The starting design is an antibody Fv directed at a bacterial PaaI family thioesterase.

Target sequence: MENPSLPDLENWNPGADPLMQTMGFVRLLATDPEEGRACVEFEAKRHQCHSGNVIQGGFVTGWIDNAMATAVLLKTDFERVVMSLEIKVSFYRATNPGRVVAEGWVERIGKRTAFTAGLLRTPEGEILARATSTIMLGSAGK

Starting design: VH: QVQLVQSGAEVKKPGASVKVSCKAFGYTSTKYYIHWVRQAPGQGLEWVGWIKPKNGRTNYAQKFQGRVTMTRDTSISTAYMELSRLRSDDTAVYYCARYDGRSLGLAIWGQGTMVTVSS VL: DIQMTQSPSSVSASVGDRVTIACRASESVGYQLNWYQQRPGKAPQLLIYAADYLASGVPSRFSGSGSGTDFTLTINSLQPEDFATYYCQQYNSSPQTFGGGTKLEIK

Binder residues carry H: or L: for the heavy or light chain and are numbered sequentially along each, while target residues have no prefix. All structures and binding effects come from computer modelling, not from measurement.

The heavy chain faces acidic target loops. In CDR-H1, H:Y27, H:S29, H:K31 and H:Y32 cover D32, P33 and E34, while H:Y33 lies against D8 and E10. In CDR-H2, H:W50 rests on E10, H:R57 forms a salt bridge with D8, and H:K52 and H:K54 pair with D77. Along a target strand, H:L104 of CDR-H3 meets L28, L29 and T31. The light chain covers V26, R27 and L29 with tyrosines, and L:D52 pairs with R27.

## Round 1: H:99 and L:53

With Y to F at position H:99 and Y to R at position L:53, predicted affinity roughly matches that of the starting design, which remains the incumbent. H:Y99 only grazes E10, whereas phenylalanine settles against L9 and E10. L:R53 keeps the tyrosine's contact with L29 but loses its packing against R27 and its hydrogen bond to E41. Gains and losses may cancel.

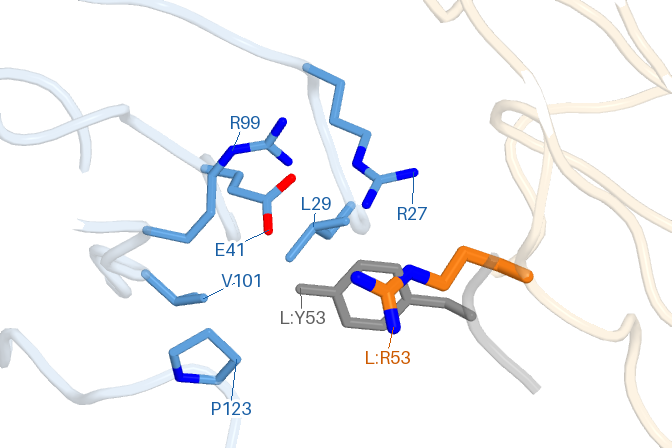
Y to R at position L:53 near R27, L29 and E41, with the old side chain gray, the new one orange and target residues blue. Throughout, dashed lines are the polar contacts of just the one model drawn; some don't hold up in repeat predictions, and the text doesn't count them.

## Round 2: H:101 and H:104

With G to L at position H:101 and L to H at position H:104, modelled engagement of the target wanes sharply. The glycine only skims A30, T31 and D32. Leucine makes a backbone hydrogen bond with T31 and presses on D32 and P33, both of which H:Y32 loses. H:H104 stays on the strand and bonds to the L29 backbone. Crowding of H:Y32 is a plausible cost, though either substitution could contribute.

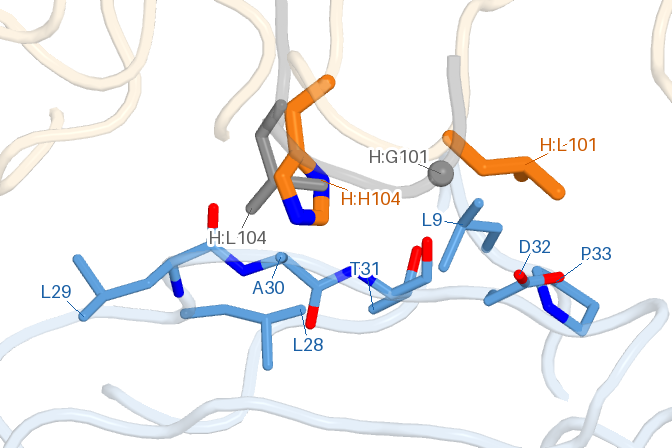
G to L at position H:101 and L to H at position H:104, beside the target stretch from L28 to P33.

## Round 3: H:31 and L:92

Carrying K to L at position H:31 and N to D at position L:92, the binder is expected to attach about as firmly, so the incumbent stays. Leucine gives up the lysine's hydrogen bonds to the P33 and K75 backbones but still touches P33 and adds D77, suggesting that those bonds are replaceable. Neither residue at L:92 makes lasting contact with the target.

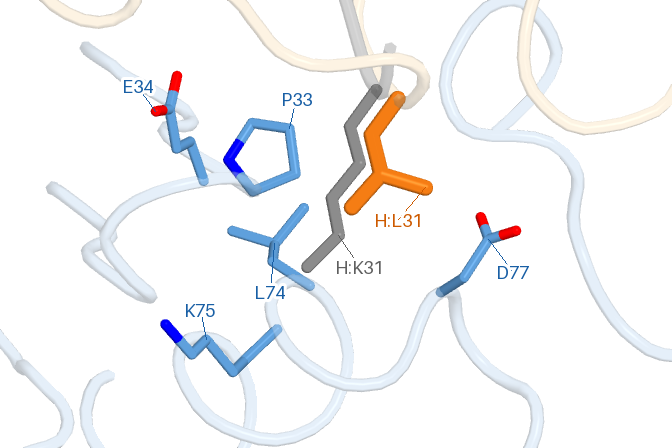
K to L at position H:31, with P33, K75 and D77.

## Round 4: H:31 and H:32

The substitutions are K to S at position H:31 and Y to A at position H:32, and predicted affinity falls far below the incumbent's. Serine merely brushes P33 and E34. Alanine loses both the tyrosine's hydrogen bond to D32 and its contact with P33. Since round 3 tolerates losing the lysine, the missing aromatic ring is the likelier cause, although shortening both neighbours may matter.

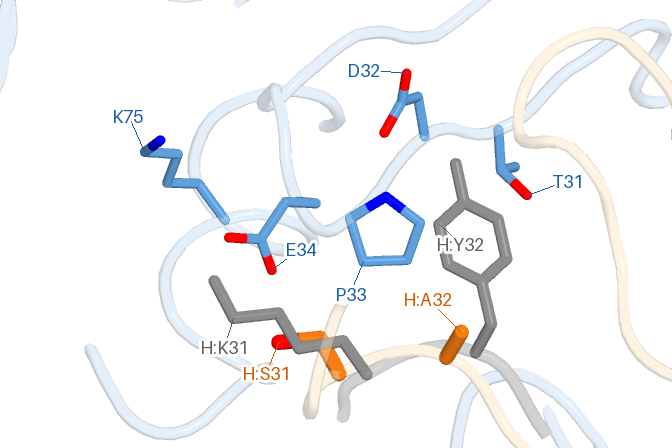
K to S at position H:31 and Y to A at position H:32, with D32, P33 and E34.

## Round 5: L:31 and L:53

With Y to D at position L:31 and Y to R at position L:53, computed engagement drops steeply. The variant cannot be placed reliably on the target, so its contacts are unknown. In the incumbent, these tyrosines together cover V26, R27 and L29. Because L:R53 is tolerated in round 1, suspicion falls on the small, charged aspartate, or on removing both rings at once.

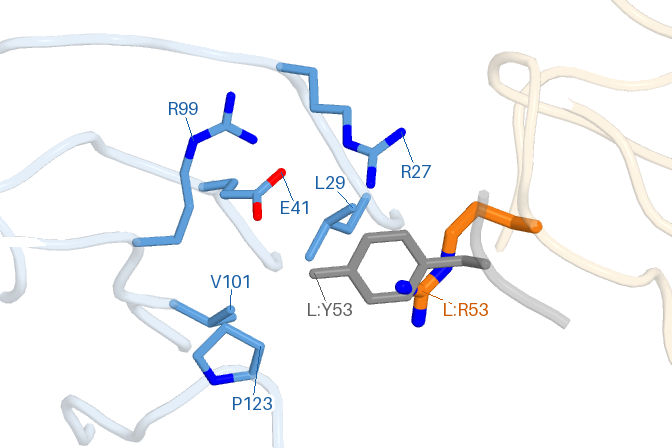
Y to R at position L:53, with R27, L29 and E41.

## Round 6: H:104 and L:53

Carrying L to N at position H:104 and Y to H at position L:53, the binder is predicted to attach less firmly. Asparagine trades the leucine's packing for hydrogen bonds to T31 and the L28 backbone. Histidine keeps L29 but loses R27 and E41. Polar bonds may be a poor exchange for nonpolar cover on this leucine-bearing strand, though the two effects cannot be separated.

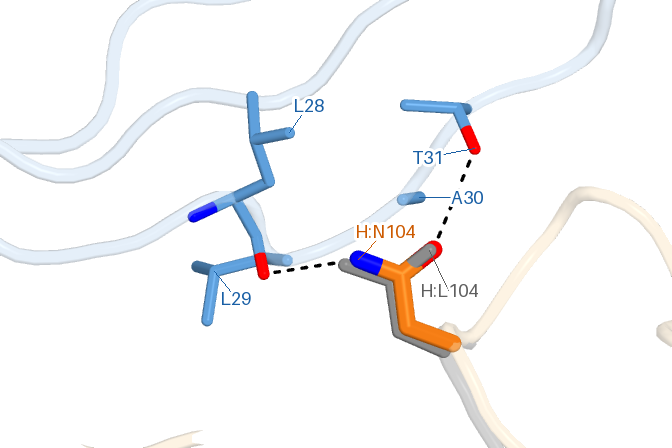
L to N at position H:104, with L28, L29, A30 and T31.

## Round 7: H:101

The sole substitution is G to D at position H:101, and predicted affinity decreases greatly. Unlike glycine, aspartate lies against T31 and P33 and makes a backbone hydrogen bond with T31, but it brings a negative charge close to D32. H:Y32 loses its bond to D32, and H:K31 swaps its bonds to the target backbone for a salt bridge with D32. Repulsion and disturbance of CDR-H1 probably both contribute.

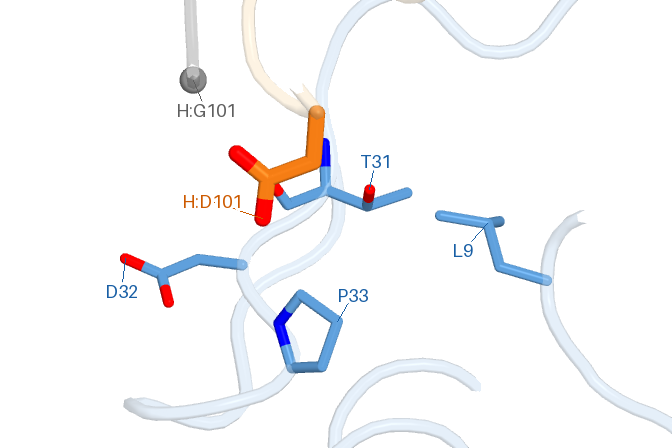
G to D at position H:101 near T31, D32 and P33, with the old binder laid onto the new pose.

## Round 8: H:55 and L:32

With N to Y at position H:55 and Q to R at position L:32, modelled engagement intensifies, and this variant becomes the incumbent. Neither original residue holds a stable contact. The tyrosine now rests against E79 and hydrogen bonds to it, while the arginine bonds to the W12 backbone. The longer side chains appear to extend the interface without sacrificing existing contacts, and either or both may supply the gain.

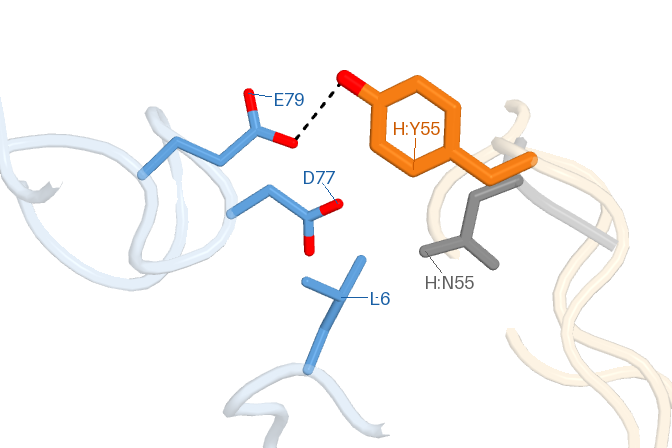
N to Y at position H:55, with L6, D77 and E79.

## Round 9: H:57 and H:101

Carrying R to K at position H:57 and G to R at position H:101, the binder is expected to hold less firmly than the new incumbent. By now H:R57 only skims the target's N-terminal region, as does the lysine. H:R101 gains a salt bridge with D32, but H:Y32 loses its bond there, H:W50 leaves E10 and H:L104 leaves T31. Even a complementary charge at H:101 seems not to repay the disruption.

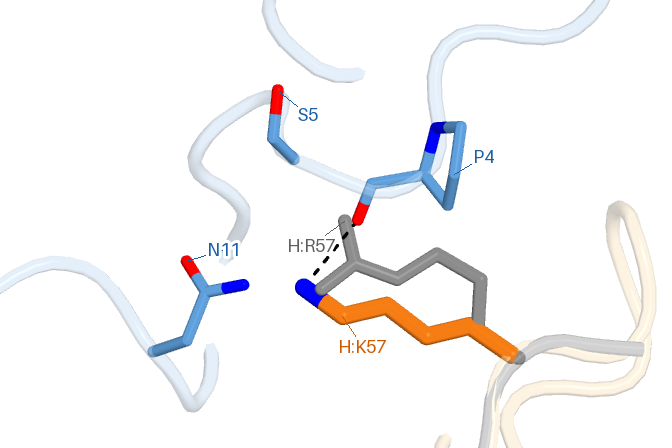
R to K at position H:57 near P4, S5 and N11, with the old binder laid onto the new pose.

## Round 10: H:57 and H:99

Here R to K at position H:57 comes with Y to L at position H:99. Predicted affinity increases, and both substitutions enter the incumbent. H:K57 grazes D8, and H:L99 grazes E10 and T31, much as the old side chains make only glancing contact. The contacts do not explain the gain.

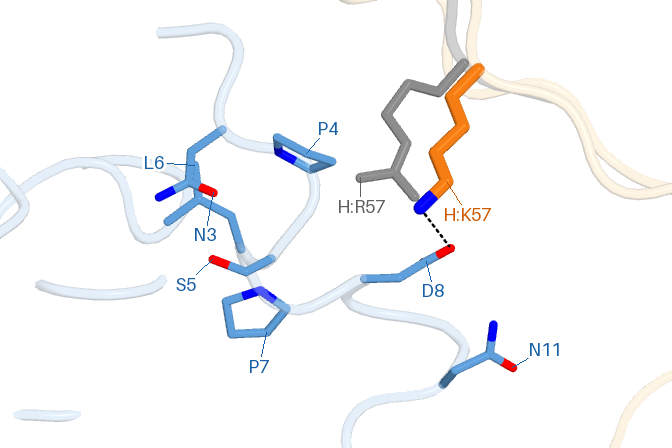
R to K at position H:57, with the target stretch from N3 to D8.

## Round 11: H:29 and H:57

With S to Y at position H:29 and K to R at position H:57, computed engagement wanes. The serine touches E34 and hydrogen bonds to it, whereas tyrosine finds no steady partner, although H:T28 picks up a bond to E34. The restored arginine forms a salt bridge with D8, yet H:L104 loses A30 and L:Y53 no longer lies against E41. These losses may outweigh the new bonds, but neither substitution is isolated.

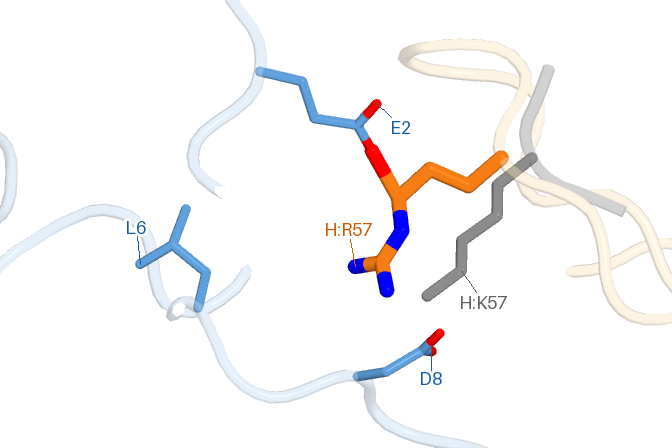
K to R at position H:57, with E2, L6 and D8.

## Round 12: H:31 and H:101

Carrying K to R at position H:31 and G to S at position H:101, the binder is predicted to attach far less firmly. Arginine preserves the lysine's contacts and adds D77. Serine presses on D32, which glycine only skims, and H:W50 loses D8. These modest changes hardly explain so large a drop, but the earlier rounds point toward the loss of glycine.

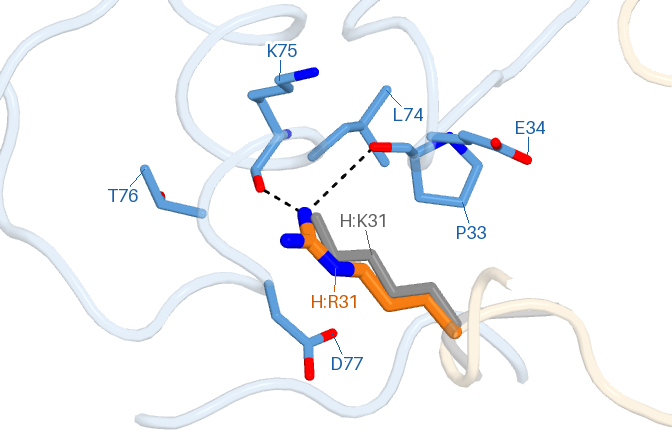
K to R at position H:31, with P33, K75 and D77.

## Round 13: H:50

The substitution is W to Y at position H:50, and predicted affinity about matches the incumbent's, so tryptophan stays. Tryptophan lies against D8 and E10, while tyrosine keeps E10 and hydrogen bonds to D8 and N11. Meanwhile H:Y33 loses a bond to the L9 backbone and H:L104 loses A30, in what looks like an even trade.

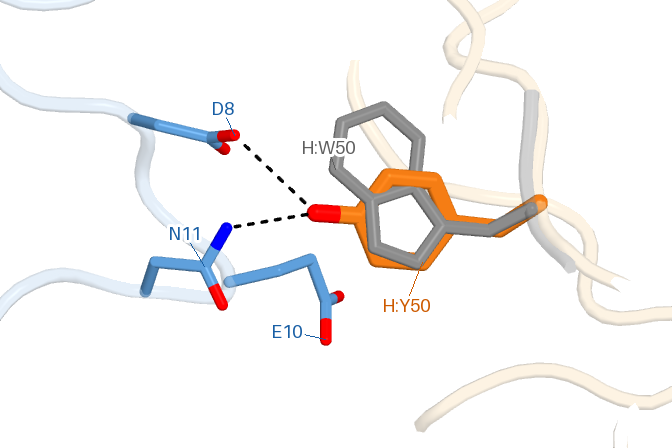
W to Y at position H:50, with D8, E10 and N11.

## Round 14: H:32

With Y to W at position H:32, modelled engagement strengthens, and the variant becomes the incumbent. Tyrosine bonds to D32 and touches P33 and E34. Tryptophan spreads across all three and hydrogen bonds to E34, while H:S29 gives up its own bond there. The broader ring probably covers this loop better, consistent with the drop that accompanies alanine in round 4.

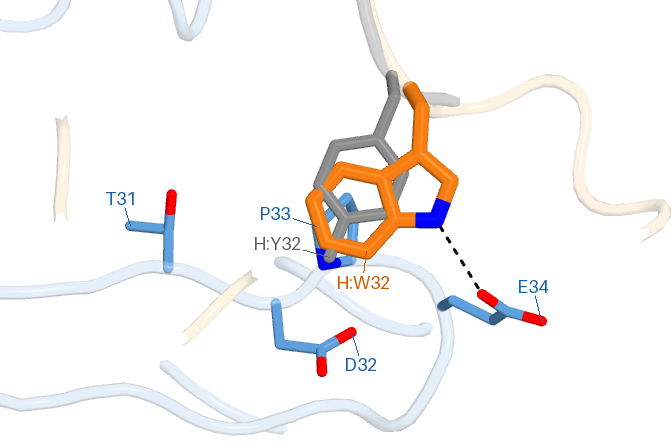
Y to W at position H:32, with D32, P33 and E34.

## What the target wants

The best design is the round 14 variant, which carries H:W32, H:Y55, H:K57, H:L99 and L:R32. Its interface is modelled with confidence, and it is predicted to bind far better than the start.

Final design: VH: QVQLVQSGAEVKKPGASVKVSCKAFGYTSTKWYIHWVRQAPGQGLEWVGWIKPKYGKTNYAQKFQGRVTMTRDTSISTAYMELSRLRSDDTAVYYCARLDGRSLGLAIWGQGTMVTVSS VL: DIQMTQSPSSVSASVGDRVTIACRASESVGYRLNWYQQRPGKAPQLLIYAADYLASGVPSRFSGSGSGTDFTLTINSLQPEDFATYYCQQYNSSPQTFGGGTKLEIK

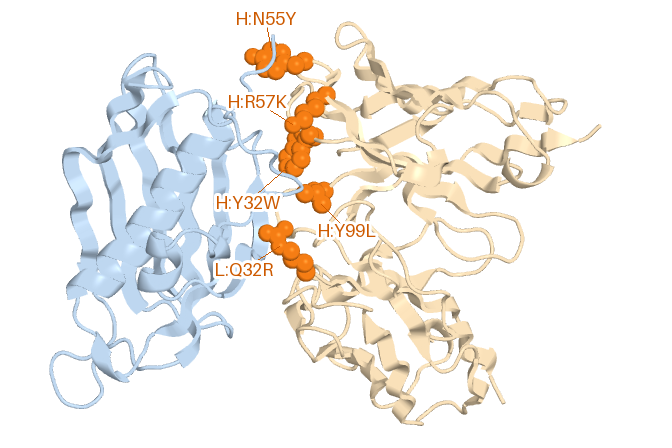
The final complex, with the target pale blue, the binder pale orange and the side chains that differ from the start as orange spheres.

The predictions favor a large aromatic at H:32 over the D32 to E34 loop, with glycine kept at H:101. On the strand, they favor nonpolar H:L104 and the light-chain tyrosines, probably L:Y31 especially, with L:D52 opposite R27. Around D8 and E10, the best design keeps H:Y33, and either tryptophan or tyrosine serves at H:50. H:K52 and H:K54 complement the acidic patch at D77 and E79, though neither is varied. H:Y55 and L:R32, long enough to reach E79 and W12, are favored as a pair, as are H:K57 and H:L99 for less evident reasons.

The predictions disfavor every variant with a side chain at H:101, as well as those that shorten H:31 and H:32 together or put polar residues in place of two of the side chains covering the strand. A new hydrogen bond or salt bridge is best judged alongside the contacts it displaces.